Designing a minibinder for a Nocardia PadR family transcriptional regulator

Target sequence: MGARKDDWVKLELLLLGVLGRRPSTGYELKKYFDTRGRSLRANTQMSQVYRALNKMTEEGWVRFEVDPRPGPQDAKTYYVTPEGMTVLQDWLSSPYNPPEWFTEREFVARLSFAGFMTEEQVVRLIDTEVAARRAQVARDRGRDRTLAPELPSSTPFPFDAELGGAIDQRLFQWGSAGIIKYVERLEELRADIVSGRLRAEAVESGRAAASSRSS

Starting binder, 73 residues: SNSDAKDYFYYLLKGSGLSPEAQEAAMRLFQAIEDDDDEEADQAMEELMSLADEEGDDDDLDDILEEMFRLVQ

Co-folded model of the target and the binder:
Amino acid sequence: MGARKDDWVKLELLLLGVLGRRPSTGYELKKYFDTRGRSLRANTQMSQVYRALNKMTEEGWVRFEVDPRPGPQDAKTYYVTPEGMTVLQDWLSSPYNPPEWFTEREFVARLSFAGFMTEEQVVRLIDTEVAARRAQVARDRGRDRTLAPELPSSTPFPFDAELGGAIDQRLFQWGSAGIIKYVERLEELRADIVSGRLRAEAVESGRAAASSRSS
Amino acid sequence: SNSDAKDYFYYLLKGSGLSPEAQEAAMRLFQAIEDDDDEEADQAMEELMSLADEEGDDDDLDDILEEMFRLVQ
């Protein structure tokens, strides 16, 4: 059983979607999953991609062609077949079962108990998390590359390029910048604690909420 | 430097469980990426993946590829 708990979408379905939008070589797929495709599946190992492509070829979901340009042997461009597209479309039409929780459980749990902490303790907790996330951004070889825009579609199958392109643009804008925005929000929270603004806001919100309920 | 990274990768390969042919394909891939030669990189990747699959070297392959891409960054 090779699947990890954080792999909530089968790799074969992701490959059908990626290849369905744009035929690709194995190297191009590796580059994709290290950059834009990191948001689809973290920690993608190339051996898993290659085994999936071989299995999908045997099942008739994909096929390959040798690169028609002059060059050395063995470059394979993979294409989704009509059978593979049916598999993809069946999945996309199936009920979506959303994950229940965002997975940063310890930090959020500690922060949710801030009422039992001093402000200094809360500030240190925030600073520790910010440092970890900044280090993560610095280490993450795919973070900035996951913001790369999607290549134009090249598919013989019916494809709503206007809808697809508009959604791709929104996903590109969101990219891996979520960690950066998360850090910014934590820094704002920290500043509001230190300045006393957070407590002032809590008092005002409490008054506003009480007034709304009594009206 | 690029020369230092290439030498390090060569010795990493020699210590791996990959066959000599797979080691050669991995060096070919490393060089193609450094040369920004996507067509050569495509071919070297396919060769490497095919060789490693036949030989059952999946764990060594994944470790080698992870380090290679780190080194060429």

The site on the target, which may be one domain of the full protein, includes helical stretches bearing Tyr27, Glu28, Lys30 and Lys31, and Met46, Ser47, Tyr50 and Arg51. Beside them lie a loop from Asp67 to Ala75 and the strand residue Lys76. All structures and binding outcomes here are predictions, with no affinity experiments behind them. The starting binder, which has no reliably modelled placement on the target, is the first lead.

Changing binder Ala41 to Val in helix 3 and Asp62 to Glu in helix 4 is expected to give a weaker binder. Neither design docks convincingly, so there are no contacts to explain the difference.

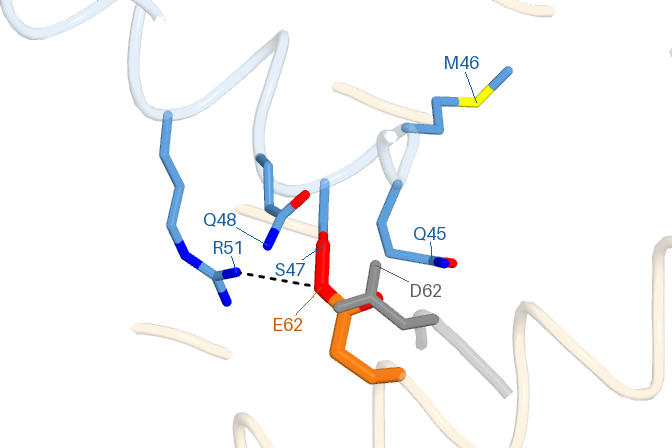
Asp62 to Glu near target Ser47 and Arg51, with the old side chain gray, the new one orange and target residues blue. Here and below, any dashes link polar atoms that lie close in one sampled model; a bond that most other predictions lack is treated as absent in the text.

With Asp38 to Val and Glu39 to Ile, both in binder helix 3, predicted affinity increases greatly. A defined complex appears, with Val38 against target Tyr27 and Glu28, and Ile39 against target Asp67, Arg69 and Ala75. The old carboxylates may have been repelled by target Glu28 and Asp67, whereas branched hydrocarbons can cover these surfaces without that penalty. Their separate contributions are unknown, and both carry forward in the new lead.

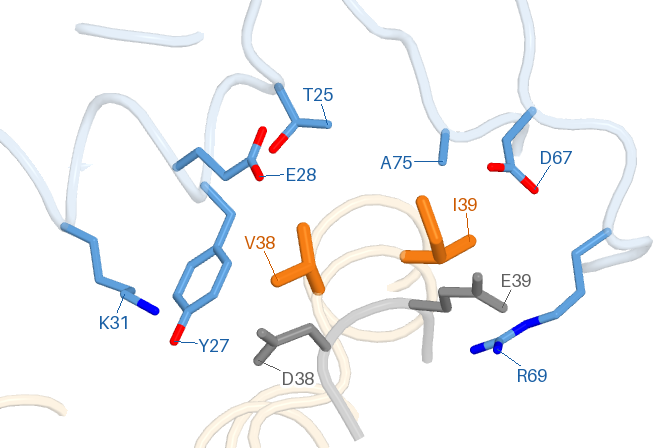
Asp38 to Val and Glu39 to Ile with target Tyr27, Glu28, Asp67, Arg69 and Ala75.

A candidate with Val38 to Trp and Glu47 to Tyr in helix 3 is predicted to bind far more weakly, and its placement becomes uncertain. In the current lead, Val38 meets target Tyr27 and Glu28, while Glu47 rests on target Pro72 and Gln73. Either aromatic ring may be too bulky for its spot.

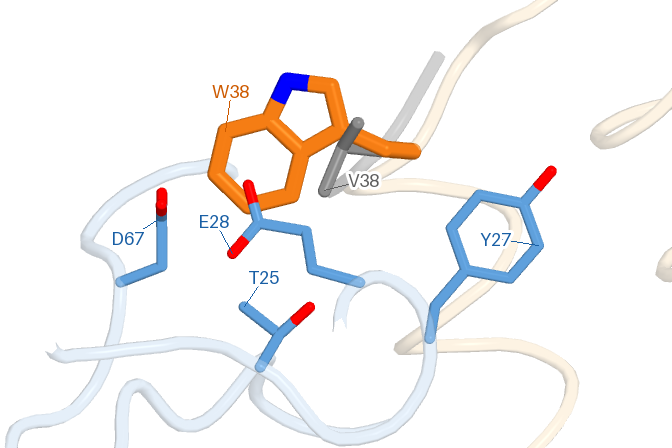
Val38 to Trp beside target Tyr27 and Glu28.

Glu46 to Ala in helix 3, together with Glu66 to Met in helix 4, is predicted to be damaging. Glu46 lies against target Tyr50, Gln73 and Lys76, but alanine only grazes this area, probably for lack of reach. Met66 loses a faint contact with target Gln45. Binder Asp42 and Asp62 gain hydrogen bonds, while the salt bridge from binder Asp36 to target Lys31 disappears.

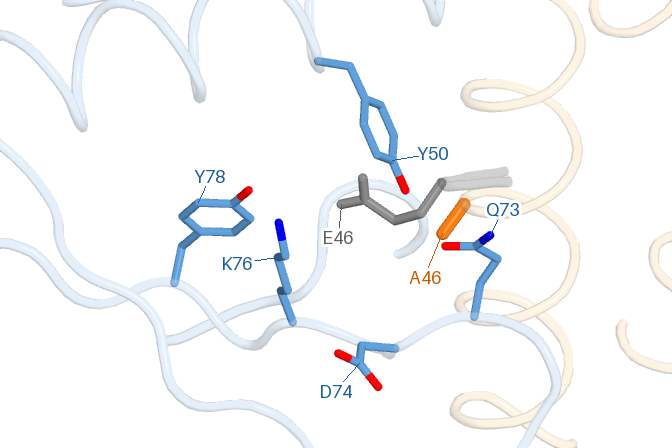
Glu46 to Ala with target Tyr50, Gln73, Asp74 and Lys76.

Combining Leu29 to Asn in helix 2 with Leu61 to Val and Glu66 to Leu in helix 4 is expected to make a weaker binder. Leu29 gives up a nonpolar contact with target Met46, and none of the new side chains touches the target consistently. Binder Met45 also loses contact with target Ser47, so the cost may be spread across the interface.

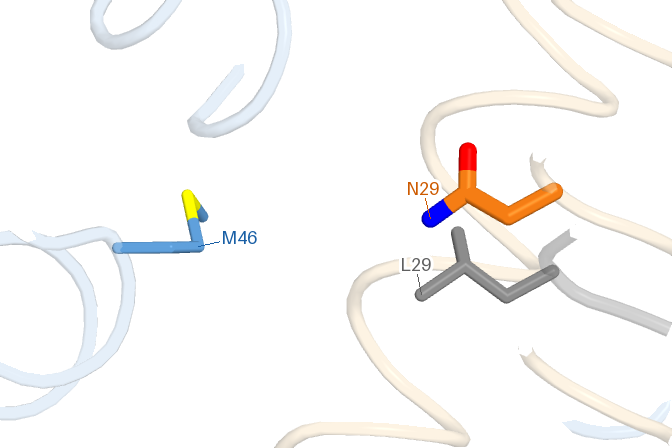
Leu29 to Asn beside target Met46.

The candidate carrying Glu46 to His in helix 3 and Leu61 to Met in helix 4 is predicted to bind more tightly. His46 keeps the same target partners, Tyr50, Gln73 and Lys76, and Met61 brushes target Ser47 and Arg51 just as leucine does. An imidazole ring might suit the tyrosine, but the unchanged contacts do not explain the gain. This becomes the current lead.

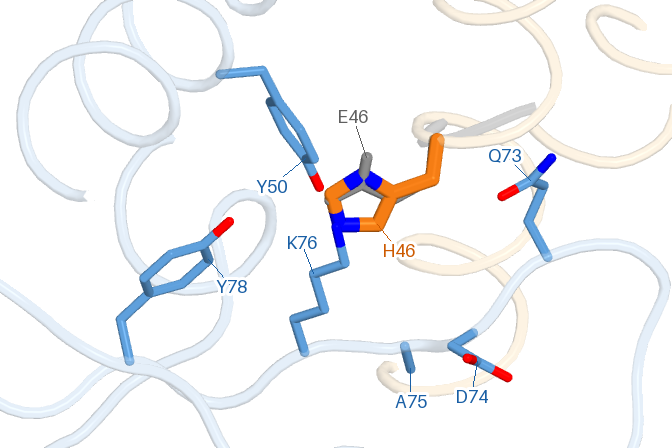
Glu46 to His with target Tyr50, Gln73 and Lys76.

Predicted affinity decreases with Gln43 to Arg in helix 3 and Phe69 to Glu in helix 4. Binder Gln43 hydrogen bonds to the backbone of target Arg69. Arginine bonds instead to the backbone of target Pro70 and Gln73, and brings a positive charge close to Arg69. Binder Glu69 trades the ring's packing on target Lys30 and Met46 for a salt bridge and a backbone hydrogen bond. The new polar links apparently fail to offset the repulsion or the lost packing.

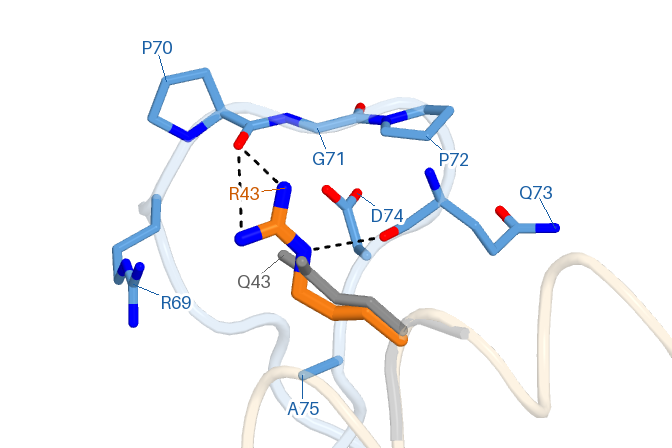
Gln43 to Arg along the target loop from Arg69 to Ala75.

Arg28 to Val in helix 2, Gln43 to Tyr in helix 3 and Asp62 to Gln in helix 4 are together predicted to be very damaging. No dependable complex remains. The substitutions disturb Arg28's contact with target Pro72, Gln43's bond to the target loop, and Asp62's hydrogen bond to target Ser47 and salt bridge to target Arg51. Neutral glutamine cannot replace that charge pairing, though any of the changes could be responsible.

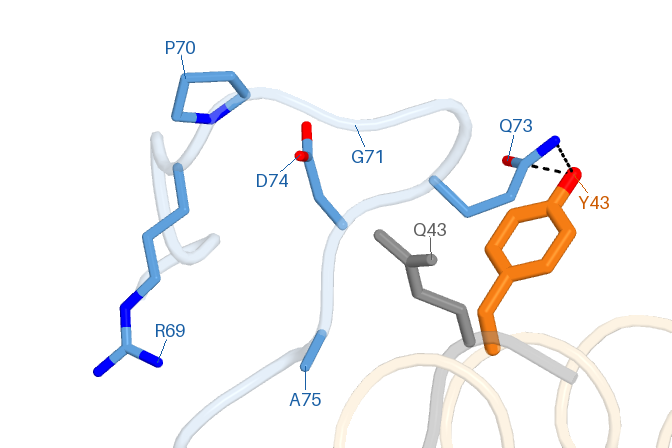
Gln43 to Tyr with target Arg69, Gln73, Asp74 and Ala75.

With Ala41 to Leu in helix 3 and Met61 to His in helix 4, the candidate is expected to be a much weaker binder, and it has no settled position. Binder Ala41 sits directly against target Tyr27, while Met61 is peripheral. Crowding by leucine is a plausible cause.

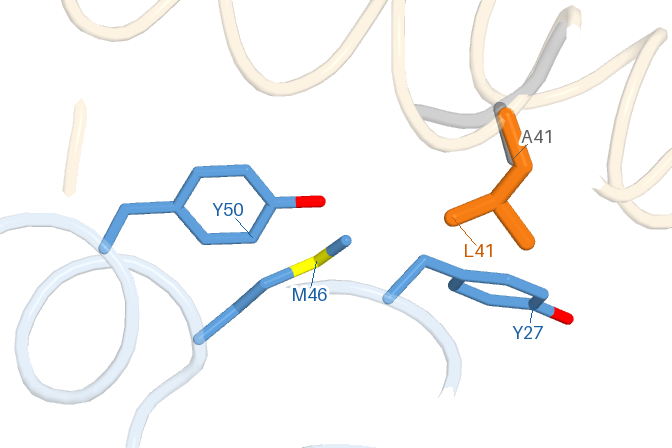
Ala41 to Leu laid onto the earlier design's pose, with target Tyr27, Met46 and Tyr50.

Asp36 to Gln, in the loop before helix 3, paired with Ala41 to Trp sharply lowers predicted affinity. Docking again becomes unreliable. Glutamine lacks the charge for Asp36's salt bridge with target Lys31, and tryptophan probably needs more room than target Tyr27 allows.

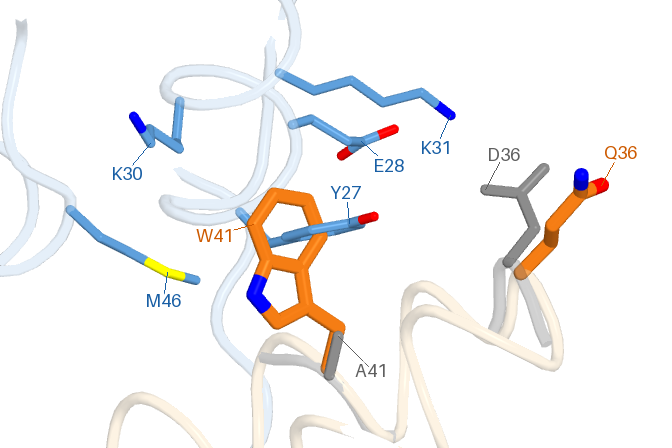
Ala41 to Trp and Asp36 to Gln laid onto the earlier design's pose, with target Tyr27 and Lys31.

Ser50 to Met and Glu54 to Asn, both in binder helix 3, are predicted to be tolerated, with little change in affinity. Position 50 only skims target Gln73 with either side chain, and position 54 makes no lasting contact, which probably explains the indifference. The current lead stays as it is.

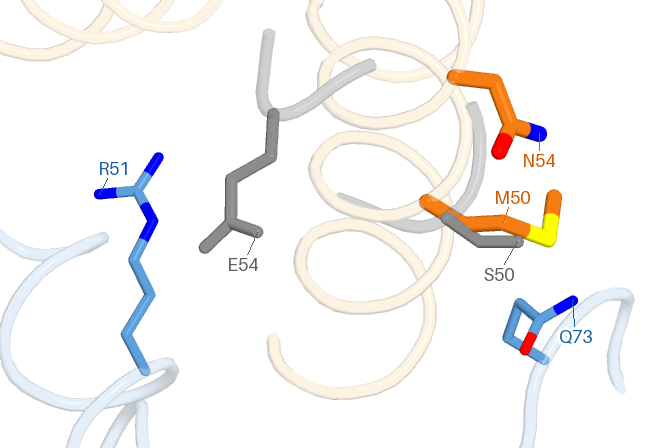
Ser50 to Met and Glu54 to Asn with target Arg51 and Gln73.

A candidate with Asp42 to Asn and Met49 to His in helix 3 is predicted to bind much more weakly, and it fails to dock convincingly. Binder Asp42 nestles among target Thr25, Tyr50 and Ala75, hydrogen bonding to Tyr50 and the backbone of Gly26 and Lys76. Asparagine is similar in size but swaps an acceptor oxygen for a donor group, which could upset this network. Histidine may also fit poorly where flexible Met49 covers target Ser47, Tyr50 and Arg51.

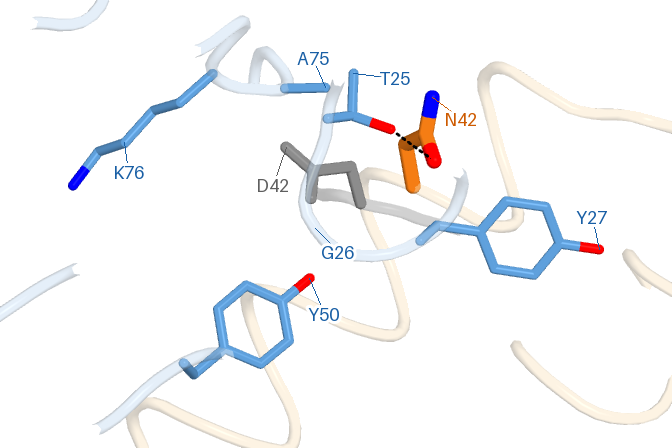
Asp42 to Asn with target Thr25, Gly26, Tyr50, Ala75 and Lys76.

Predicted affinity falls steeply with Leu29 to Val in helix 2 plus Asp42 to His and Ser50 to Glu in helix 3. The binder's placement is once more in doubt. Histidine is unlikely to reproduce Asp42's hydrogen bonds, valine may fall short of target Met46, and Glu50 adds charge near target Gln73. Both losses involving position 42 point to a need for aspartate, though neither isolates it.

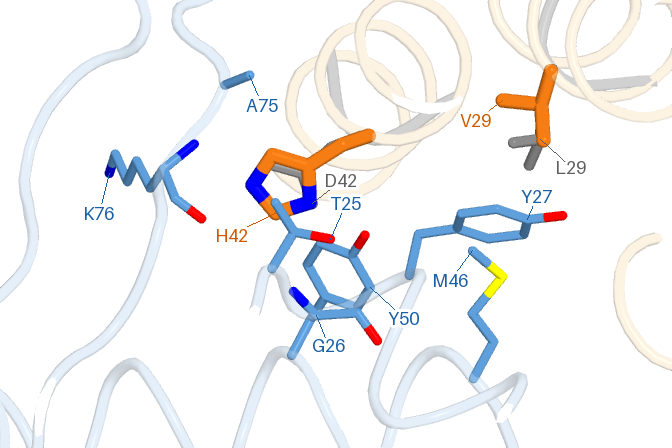
Asp42 to His and Leu29 to Val laid onto the earlier design's pose, with target Gly26, Met46, Tyr50 and Lys76.

Ile39 to Asn with Gln43 to Tyr, both in helix 3, is expected to give a far weaker binder. Asn39 still touches target Arg69 and Ala75 and adds a hydrogen bond to target Asp67. Tyr43 lies against target Gln73 and Asp74 but lacks glutamine's bond to the Arg69 backbone. Binder His46 and Glu47 lose contact with target Gln73, and Glu47 with Pro72 too, suggesting a poorer fit along the whole loop.

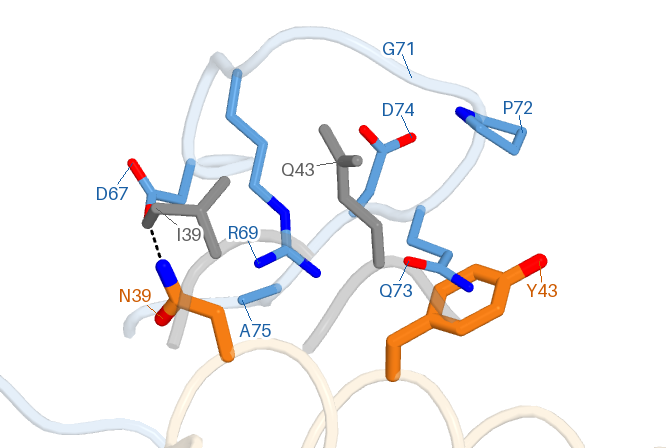
Ile39 to Asn and Gln43 to Tyr with target Asp67, Arg69, Gln73, Asp74 and Ala75.

Val38 to Met, Met45 to Arg and Met49 to Gln, all in helix 3, are predicted to be highly damaging, leaving no trustworthy binding geometry. In the current lead, these methionines cover target Met46, Ser47, Tyr50 and Arg51. Polar replacements probably suit that patch poorly, and Met38 may not fit against target Tyr27 as compact valine does.

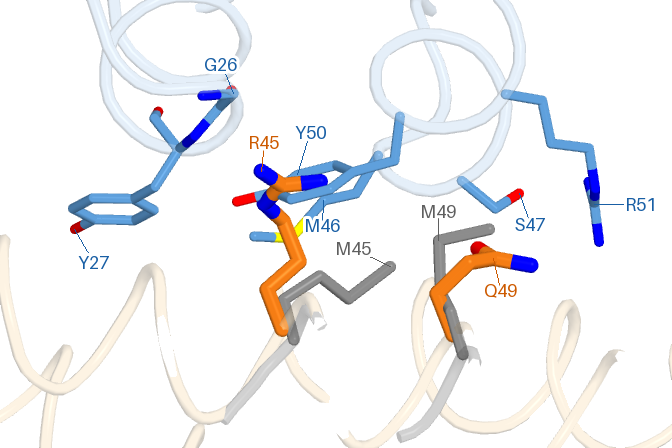
Met45 to Arg and Met49 to Gln laid onto the earlier design's pose, with target Met46, Ser47, Tyr50 and Arg51.

Lys6 to Met in helix 1, with Asp58 to Glu and Asp63 to Arg in helix 4, is predicted to be advantageous. Positions 6 and 63 have no regular target contact before or after, and Asp58's salt bridge with target Arg51 fades to a glancing contact. The interface therefore does not explain the gain, which might arise within the binder itself. All of these substitutions are kept.

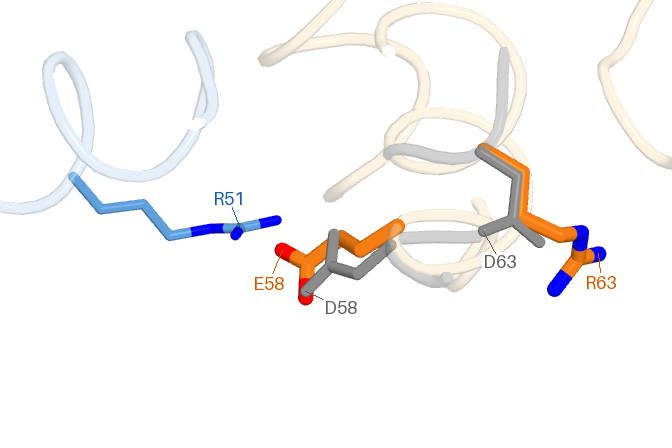
Asp58 to Glu and Asp63 to Arg with target Arg51, the old binder laid onto the new pose.

That candidate is the best overall. It carries Met6, Val38, Ile39, His46, Glu58, Met61 and Arg63, has a confidently modelled interface, and is predicted to bind far more tightly than the start.

Final sequence: SNSDAMDYFYYLLKGSGLSPEAQEAAMRLFQAIEDDDVIEADQAMHELMSLADEEGDEDDMDRILEEMFRLVQ

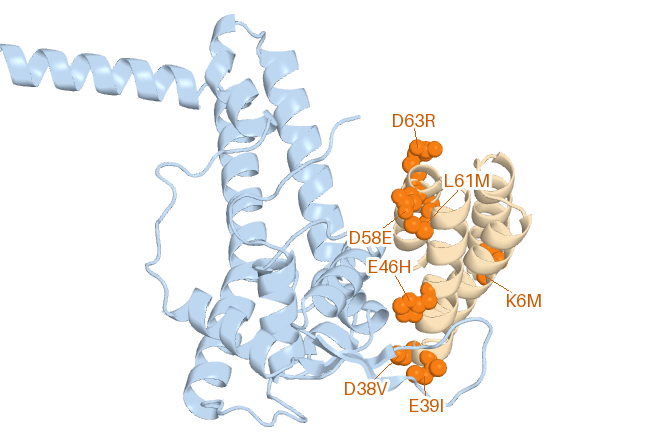
The final complex, with the target pale blue, the binder pale orange and side chains that differ from the start as orange spheres.

The predictions favor an interface built on binder helix 3, although every substitution was tested alongside others. They favor branched nonpolar Val38 and Ile39 against target Tyr27 and the Asp67 to Ala75 loop, and a small Ala41 against Tyr27. Asp42 supplies hydrogen bonds to target Gly26, Tyr50 and Lys76, and Gln43 to the backbone of target Arg69. Met45, His46 and Met49 surround target Tyr50.

Around that core, the predictions favor hydrophobic Leu29 and Phe69 on target Met46, and acidic Asp36, Asp37 and Asp62 opposite target Lys31, Arg69 and Arg51, respectively. Binder positions 50 and 54 appear to allow some variation. The changes to avoid are acids at binder positions 38 and 39, added bulk at 38, 41 or 43, any replacement of Asp42, and polar residues in place of the hydrophobic contacts, even when they offer a new hydrogen bond or salt bridge.